# A nanobody against a bacterial MmcQ/YjbR family protein

A tryptophan in a surface loop is the most distinctive residue of this site on a bacterial MmcQ/YjbR family DNA-binding protein. Other aromatic residues and several basic side chains complete the site. All structures and binding effects here are model predictions, and experiments might show otherwise.

Target sequence: MTINELRILCLSLPGTHEKLTWGDGEHDGDVTFRVKDRIYLITGPDGGRASIRTSIDQQAELMDAFPDAFSSAPYVGRFGWVSVKLDLLDPELIRGVIEGAWRRTAPKAIVAEFDAARR

Starting nanobody: QVQLQESGGGLVAAGGSLRLSCAASGNISRLNAMGWYRQAPGKERELVASILGNKGTDYADSVKGRFTISRDNAKNTVYLAMASLKPEDTAVYYCAADTDRGAPYLYNDAEAIKYWGQGTQVTVSS

Computed backbone of the complex, before any changes:
């Protein structure tokens, strides 16, 4: 999955917006994807990796199944975040992880509206 | 253990400026991210600004361009310079920090934040 495909996917999820974050005037910082200003995905400046919010159980499963692609995310890994190499995995697997991150982060009402609209 | 102490709040007219300070003491070598929250009456605390390390900053959209967060490691102090103040900025401002945590959790889980200051009142009159 490319960084542009990742961006398009995140912005397709209700309530998601992107924000350039932690720039210092000399560096652009990281692009974050948020719903209700809560962060569920962070991309670095190189665009080859993303940090994605999962559960503790899902993090363990992904790292066991795909140890070359998933690792514990910096600083927030103990809360179930993963770091992923975007080009090493089937795009459908990454889509599922990203949607899961959004579902975990978004208000339940927004998730329920999304699910109802897809029936 | 970490102690955080805010100062610099007060009453100011709309359009005015204030500078908040947050002095950190105790076992501060493990602080990774710091931030400023505010709480208006009847509202939840909201993140206003965060700083990662010495350099990386982020701001709530409502304060971007008007507020500046900075950090002085020699004094173990974080600052919030507030300009072009509006009545909507009226709130108690809290300094927040945690050891072994990154800046993203400041957005997602204020209840998990380990260290808070006592708060300093900012009141902006119309």
């Amino acid at each position: 999955m490319t960084i542009n495909e990742l961006r398009i996917l995140c912005l397709s999820l209700p309530g998601t917006h992107e924000k350039l974050t932690w720039g210092d005037g000399e560096h652009d910082g990281d692009v974050t994807f948020r719903v209700k200003d809560r962060i569920y995905l962070i991309t670095g400046p190189d665009g080859g990796r993303a940090s994605i919010r999962t559960s503790i159980d899902q993090q363990a499963e992904l790292m066991d199944a795909f140890p070359d692609a998933f690792s514990s995310a910096p600083y927030v890994g103990r809360f179930g975040w993963v770091s992923v190499k975007l080009d090493l995995l089937d795009p459908e697997l990454i889509r599922g992880v990203i949607e899961g991150a959004w579902r975990r982060t978004a208000p339940k009402a927004i998730v329920a509206e999304f699910d109802a609209a897809r029936r | 253990q970490v102690q955080l102490q805010e100062s610099g709040g007060g009453l100011v007219a709309a359009g005015g400026s204030l500078r908040l300070s947050c002095a950190a003491s105790g076992n501060i070598s493990r602080l990774n991210a710091m931030g400023w929250y505010r709480q208006a009456p009847g509202k939840e605390r909201e993140l206003v600004a965060s700083i990662l390390g010495n350099k990386g900053t982020d701001y709530a959209d409502s304060v971007k361009g008007r507020f500046t967060i900075s950090r002085d490691n020699a004094k173990n102090t974080v600052y919030l310079a507030m300009a072009s103040l509006k009545p909507e900025d009226t709130a108690v401002y809290y300094c927040a920090a945690d050891t072994d945590r990154g800046a993203p959790y400041l957005y997602n889980d204020a209840e998990a934040i380990k260290y808070w200051g006592q708060g300093t009142q900012v009141t902006v009159s119309s």

Numbering runs sequentially along each chain, without an antibody scheme. Initially, the binder's CDR2 pairs its backbone with target W22 and G23, while CDR3 lies against W22, I39, V76 and F79. Substitutions are always in the binder, and each variant is compared with the parent sequence, the best design up to that point.

## CDR3 and its CDR2 neighbours

With Y107->D + N108->D in place, the binder is predicted to underperform the parent sequence. In CDR3, Y107 packs against target W22, R34 and I39, and N108 hydrogen-bonds to R38 and I39. The variant has no reliable pose, suggesting that acids cannot replace these contacts despite the nearby arginines.

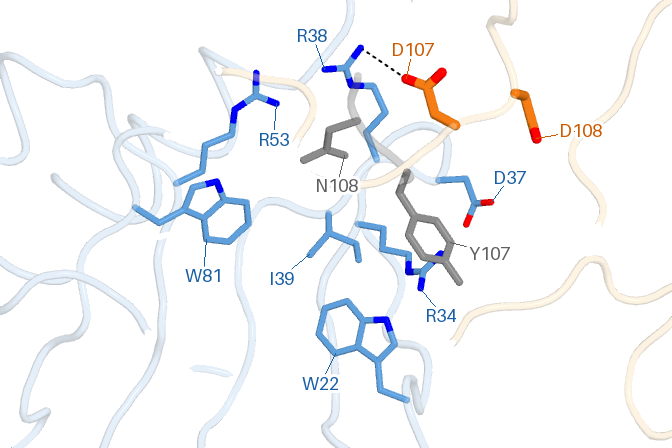
Y107->D + N108->D near target W22, R34, R38 and I39, with old side chains gray, new ones orange and target residues blue. Throughout, dashed lines are the polar contacts of just the one model drawn; only those that persist from model to model count as bonds in the text.

Introducing N54->G + Y105->L + N108->D is expected to lower binding. Binder N54 in CDR2 has no steady contact and Y105 in CDR3 only grazes target V76, yet the pose again becomes uncertain. Suspicion falls on the shared N108->D, which removes a hydrogen-bond donor, although it is not isolated.

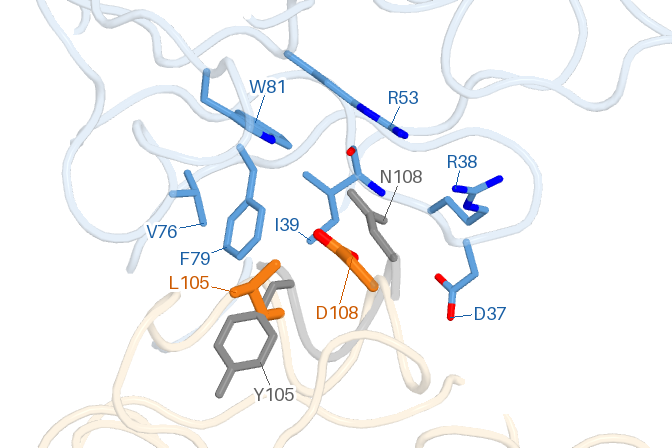
N108->D and Y105->L laid onto the earlier pose, near target R38, I39 and V76.

Modeling suggests that, upon R101->G + A103->G, the binder gains affinity. Packing of R101 on target F79 and of A103 on W22 gives way to glancing contacts. Glycines may let CDR3 bend more favorably, but neither can be credited alone. Both are carried forward.

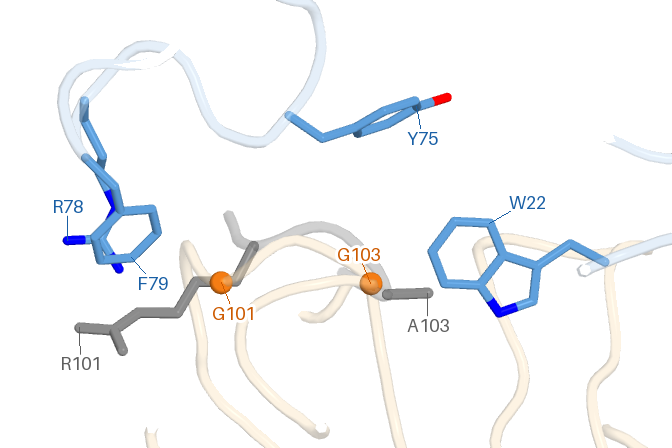
R101->G + A103->G beside target W22, Y75 and F79.

When N54->G + D100->G enters the binder, predicted affinity rises. Position 54 still lacks a steady partner, and position 100 goes from packing on target R78 to brushing Y75 and R78. These contacts do not explain the gain. Both substitutions join the parent sequence.

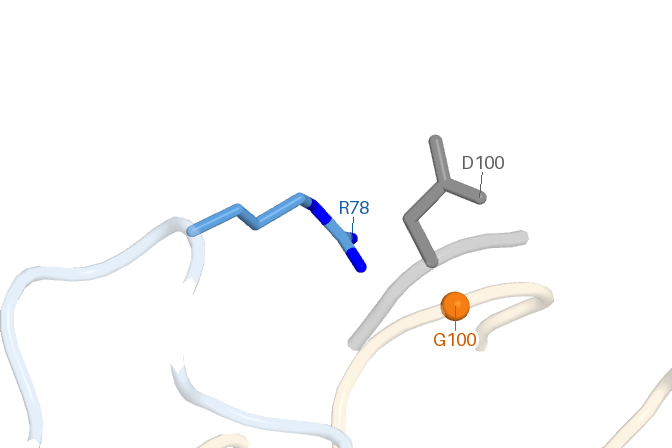
D100->G next to target R78.

## The aromatic loops of the target

If the binder takes on L52->Y + P104->A, its predicted engagement is severely impaired. L52 in CDR2 rests on target W22, and P104 in CDR3 packs against W22, I42, V76 and W81. No dependable pose remains. Losing proline's nonpolar ring and backbone restraint could be responsible, as could the bulkier tyrosine.

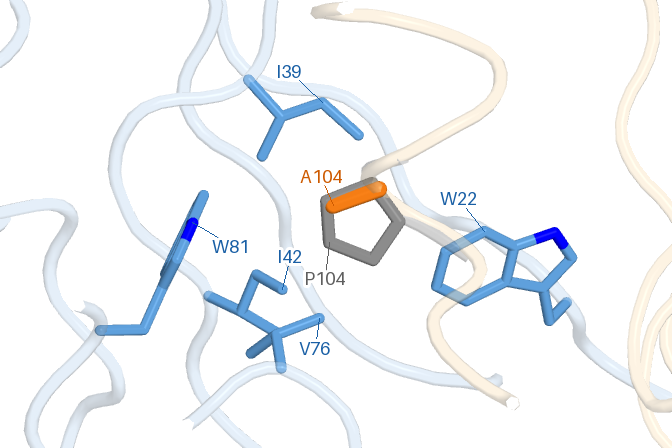
P104->A among target W22, I42, V76 and W81.

Should Y105->L be made alone, recognition is predicted to improve. The tyrosine packs on target F79 in this parent, whereas leucine finds no steady contact, and the pose shifts. Binder T57 and D58 gain hydrogen bonds to target T21, and G102 gains one to R78. Binder S50 and P104 lose their contacts with W22, and D98 its salt bridge to R78. The benefit probably comes from this reseating, and L105 is retained.

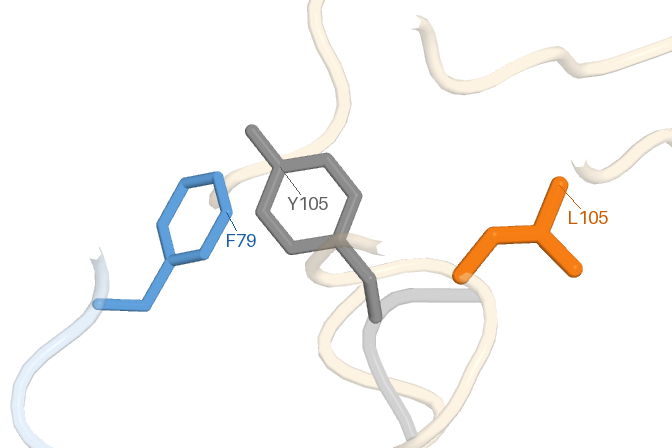
Y105->L beside target F79.

With G103->A in place, the binder appears to bind far more weakly than the parent sequence. G103 skims target Y75, V76 and F79, and an added methyl group leaves no credible pose. The starting design accommodated alanine here, so the reshaped loop has probably acquired a need for glycine's small size or backbone freedom.

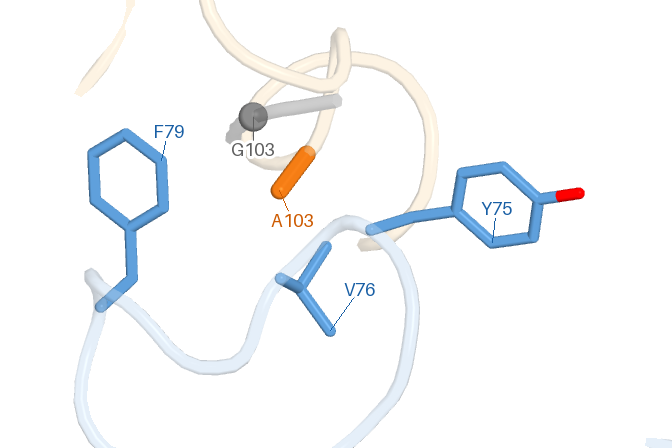
G103->A laid onto the earlier pose, near target Y75, V76 and F79.

## CDR3 against the strands

Introducing G103->P + D109->N is expected to lower binding sharply. Proline restricts the backbone beside target Y75, V76 and F79, while asparagine removes the charge with which D109 forms a salt bridge to target R53. The pose becomes uncertain, but given the sensitivity of position 103, the bridge's worth remains unknown.

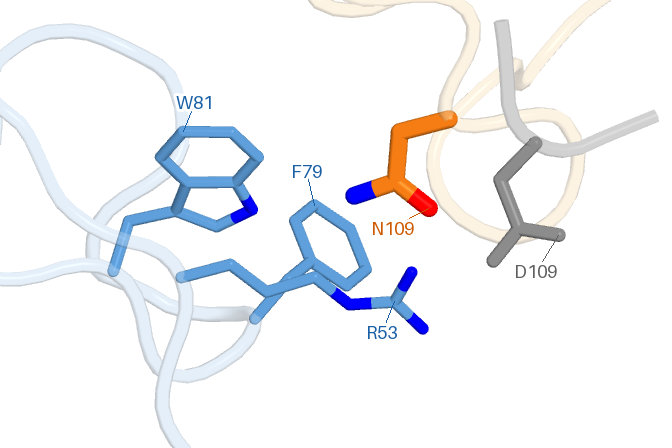
D109->N near target R53, F79 and W81.

Modeling suggests that, upon G101->L + Y107->D, the binder loses much of its affinity. G101 only brushes target Y75 and R78, but Y107 now pairs its backbone with I39 and packs on R53, V76 and W81. The variant cannot be placed reliably. A short, charged aspartate seems ill suited to this largely nonpolar surface, though leucine may share the blame.

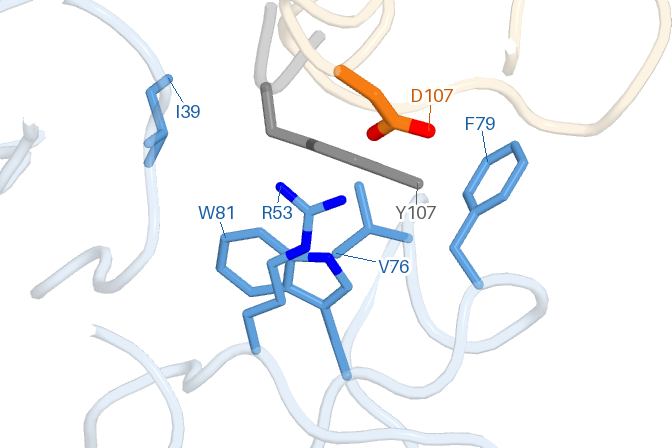
Y107->D among target I39, R53, V76 and W81.

## The surroundings of target Y75

When L52->V + Y59->K + G100->I enters the binder, predicted affinity rises. V52 gives up leucine's packing on target W22, and I100 touches Y75 and R78 only lightly. K59 in CDR2 preserves the hydrogen bond to target K19, which is made through the backbone. Elsewhere, binder G54 gains a hydrogen bond to Y75, and K55 packs on W22 and forms a salt bridge with D30. These gains may outweigh lost hydrogen bonds to target T21 and R78. The substitutions are carried forward together.

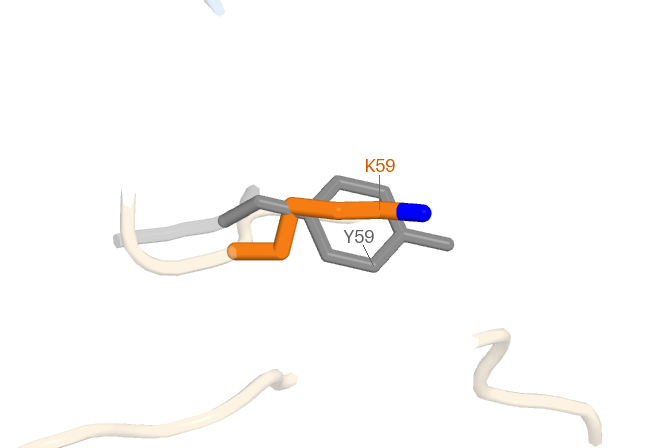
Y59->K, with no target residue close enough to be drawn.

If the binder takes on G101->V + G103->L, its engagement will likely be severely impaired. Both glycines lie lightly against target Y75, with G103 also skimming V76 and F79. No trustworthy pose emerges, consistent with branched side chains crowding or distorting this turn.

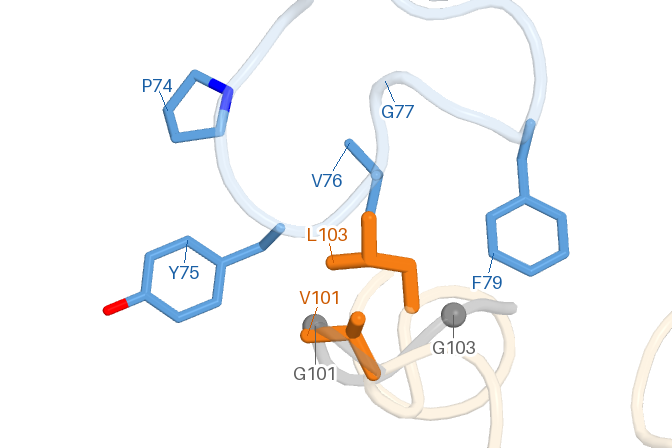
G101->V + G103->L laid onto the earlier pose, near target Y75, V76 and F79.

Should G101->F be made, recognition is predicted to deteriorate. Phenylalanine packs on target Y75, which glycine only grazes. Binder I100 gains packing on F79 and the hydrogen bonds to T21 return, but L106 loses its packing on Y75 and D58 its packing on T21. The new ring appears to displace a better arrangement.

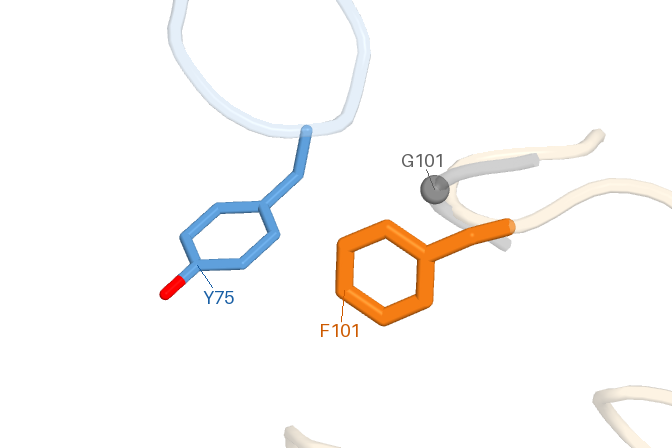
G101->F against target Y75.

## The CDR3 flank and the CDR2 turn

With E111->D in place, the binder appears to match the parent sequence. Glutamate at this CDR3 position has no steady contact, and aspartate just reaches target R38, as befits a peripheral site. The parent keeps E111.

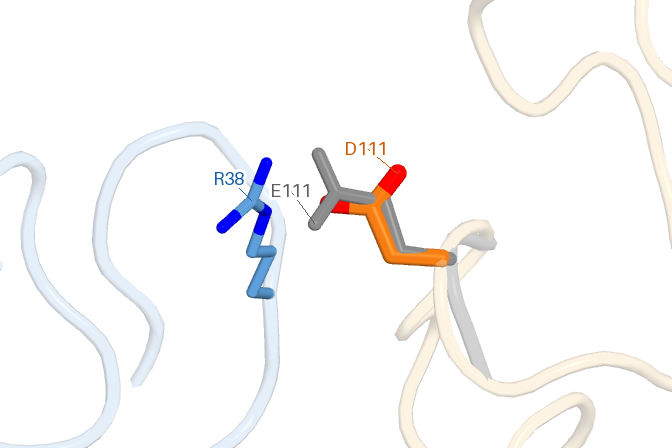
E111->D near target R38.

Introducing G53->Y + Y107->H is expected to lower binding sharply. Position 53 in CDR2 grazes target Y75 either way, but neighbouring G54 loses its hydrogen bond to that residue. H107 keeps the backbone pairing with I39 and packs on I39 and W81, yet lacks tyrosine's contacts with R53, V76 and F79. The smaller, more polar ring probably covers this surface poorly, though either substitution could contribute.

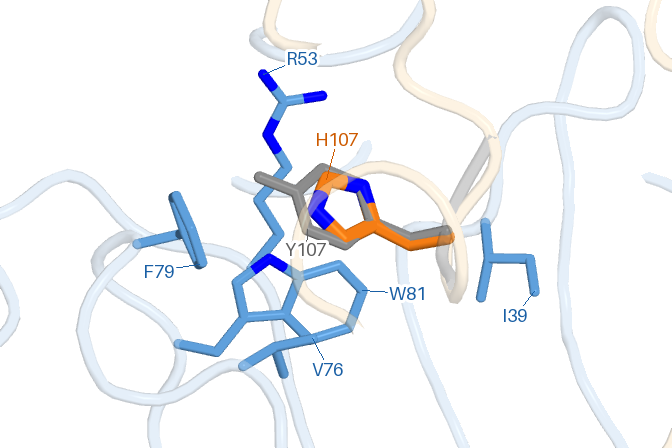
Y107->H among target I39, R53, V76, F79 and W81.

Modeling suggests that, upon V52->Y + G53->T + L106->I, the binder loses affinity. Y52 adds packing on target W22, and I106 in CDR3 retains leucine's contacts with W22, Y75 and V76. However, T53 loses touch with Y75, as does the hydrogen bond from G54. Both replacements of G53 coincide with that bond's loss, suggesting that glycine helps shape the turn.

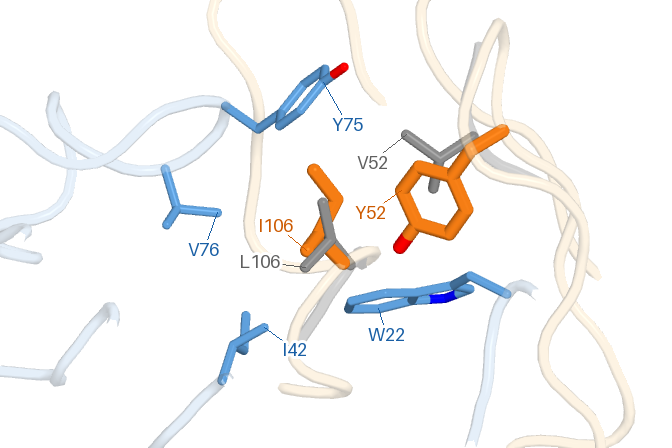
V52->Y and L106->I near target W22, Y75 and V76.

When G56->S + G103->R + N108->S enters the binder, predicted affinity falls steeply. In the parent, G56 in CDR2 brushes target W22, G103 skims Y75, V76 and F79, and N108 hydrogen-bonds to the backbone of D37. The variant has no reliable pose. Arginine at position 103 could account for this, so the serines cannot be judged.

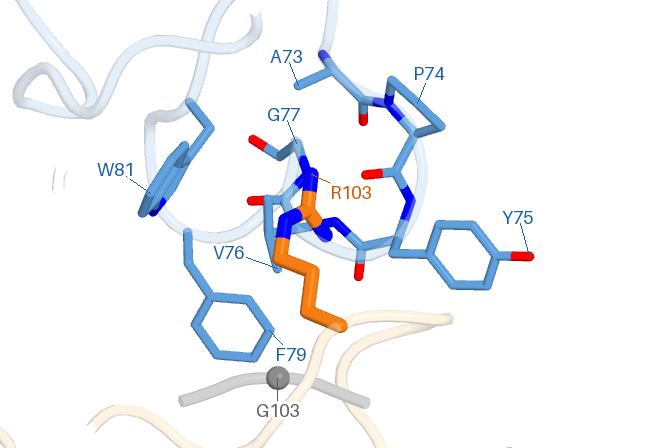
G103->R laid onto the earlier pose, near target Y75, V76 and F79.

## What the target favors

The best design carries L52->V + N54->G + Y59->K + D100->I + R101->G + A103->G + Y105->L. It has a confidently modelled interface and is predicted to bind far better than the starting nanobody.

Final sequence: QVQLQESGGGLVAAGGSLRLSCAASGNISRLNAMGWYRQAPGKERELVASIVGGKGTDKADSVKGRFTISRDNAKNTVYLAMASLKPEDTAVYYCAADTIGGGPLLYNDAEAIKYWGQGTQVTVSS

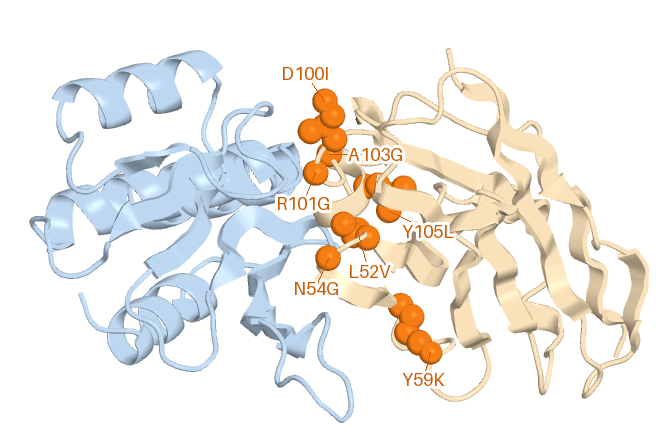
The final complex, with the target pale blue, the binder pale orange and side chains that differ from the start as orange spheres.

The predictions favor a nonpolar CDR3 core, with P104 on target F79, L106 against W22, Y75 and V76, and a large aromatic ring, Y107, across R53, V76, F79 and W81. Backbone hydrogen bonds from binder G54, T57, K59 and Y107 hold target Y75, W22, K19 and I39, respectively, while N108 bonds to the backbone of D37.

Complementary charges surround this core, although none is tested alone. Binder D58 meets target K19 and R34, framework D61 meets K19, D109 meets R53, and K55 meets D30.

The predictions also favor glycine at binder positions 101 and 103, and more tentatively at 53, with leucine over tyrosine at 105. They argue against adding side chains to these glycines, even when new packing results, and, on evidence from combined substitutions, against shrinking Y107 or placing acids at 107 and 108.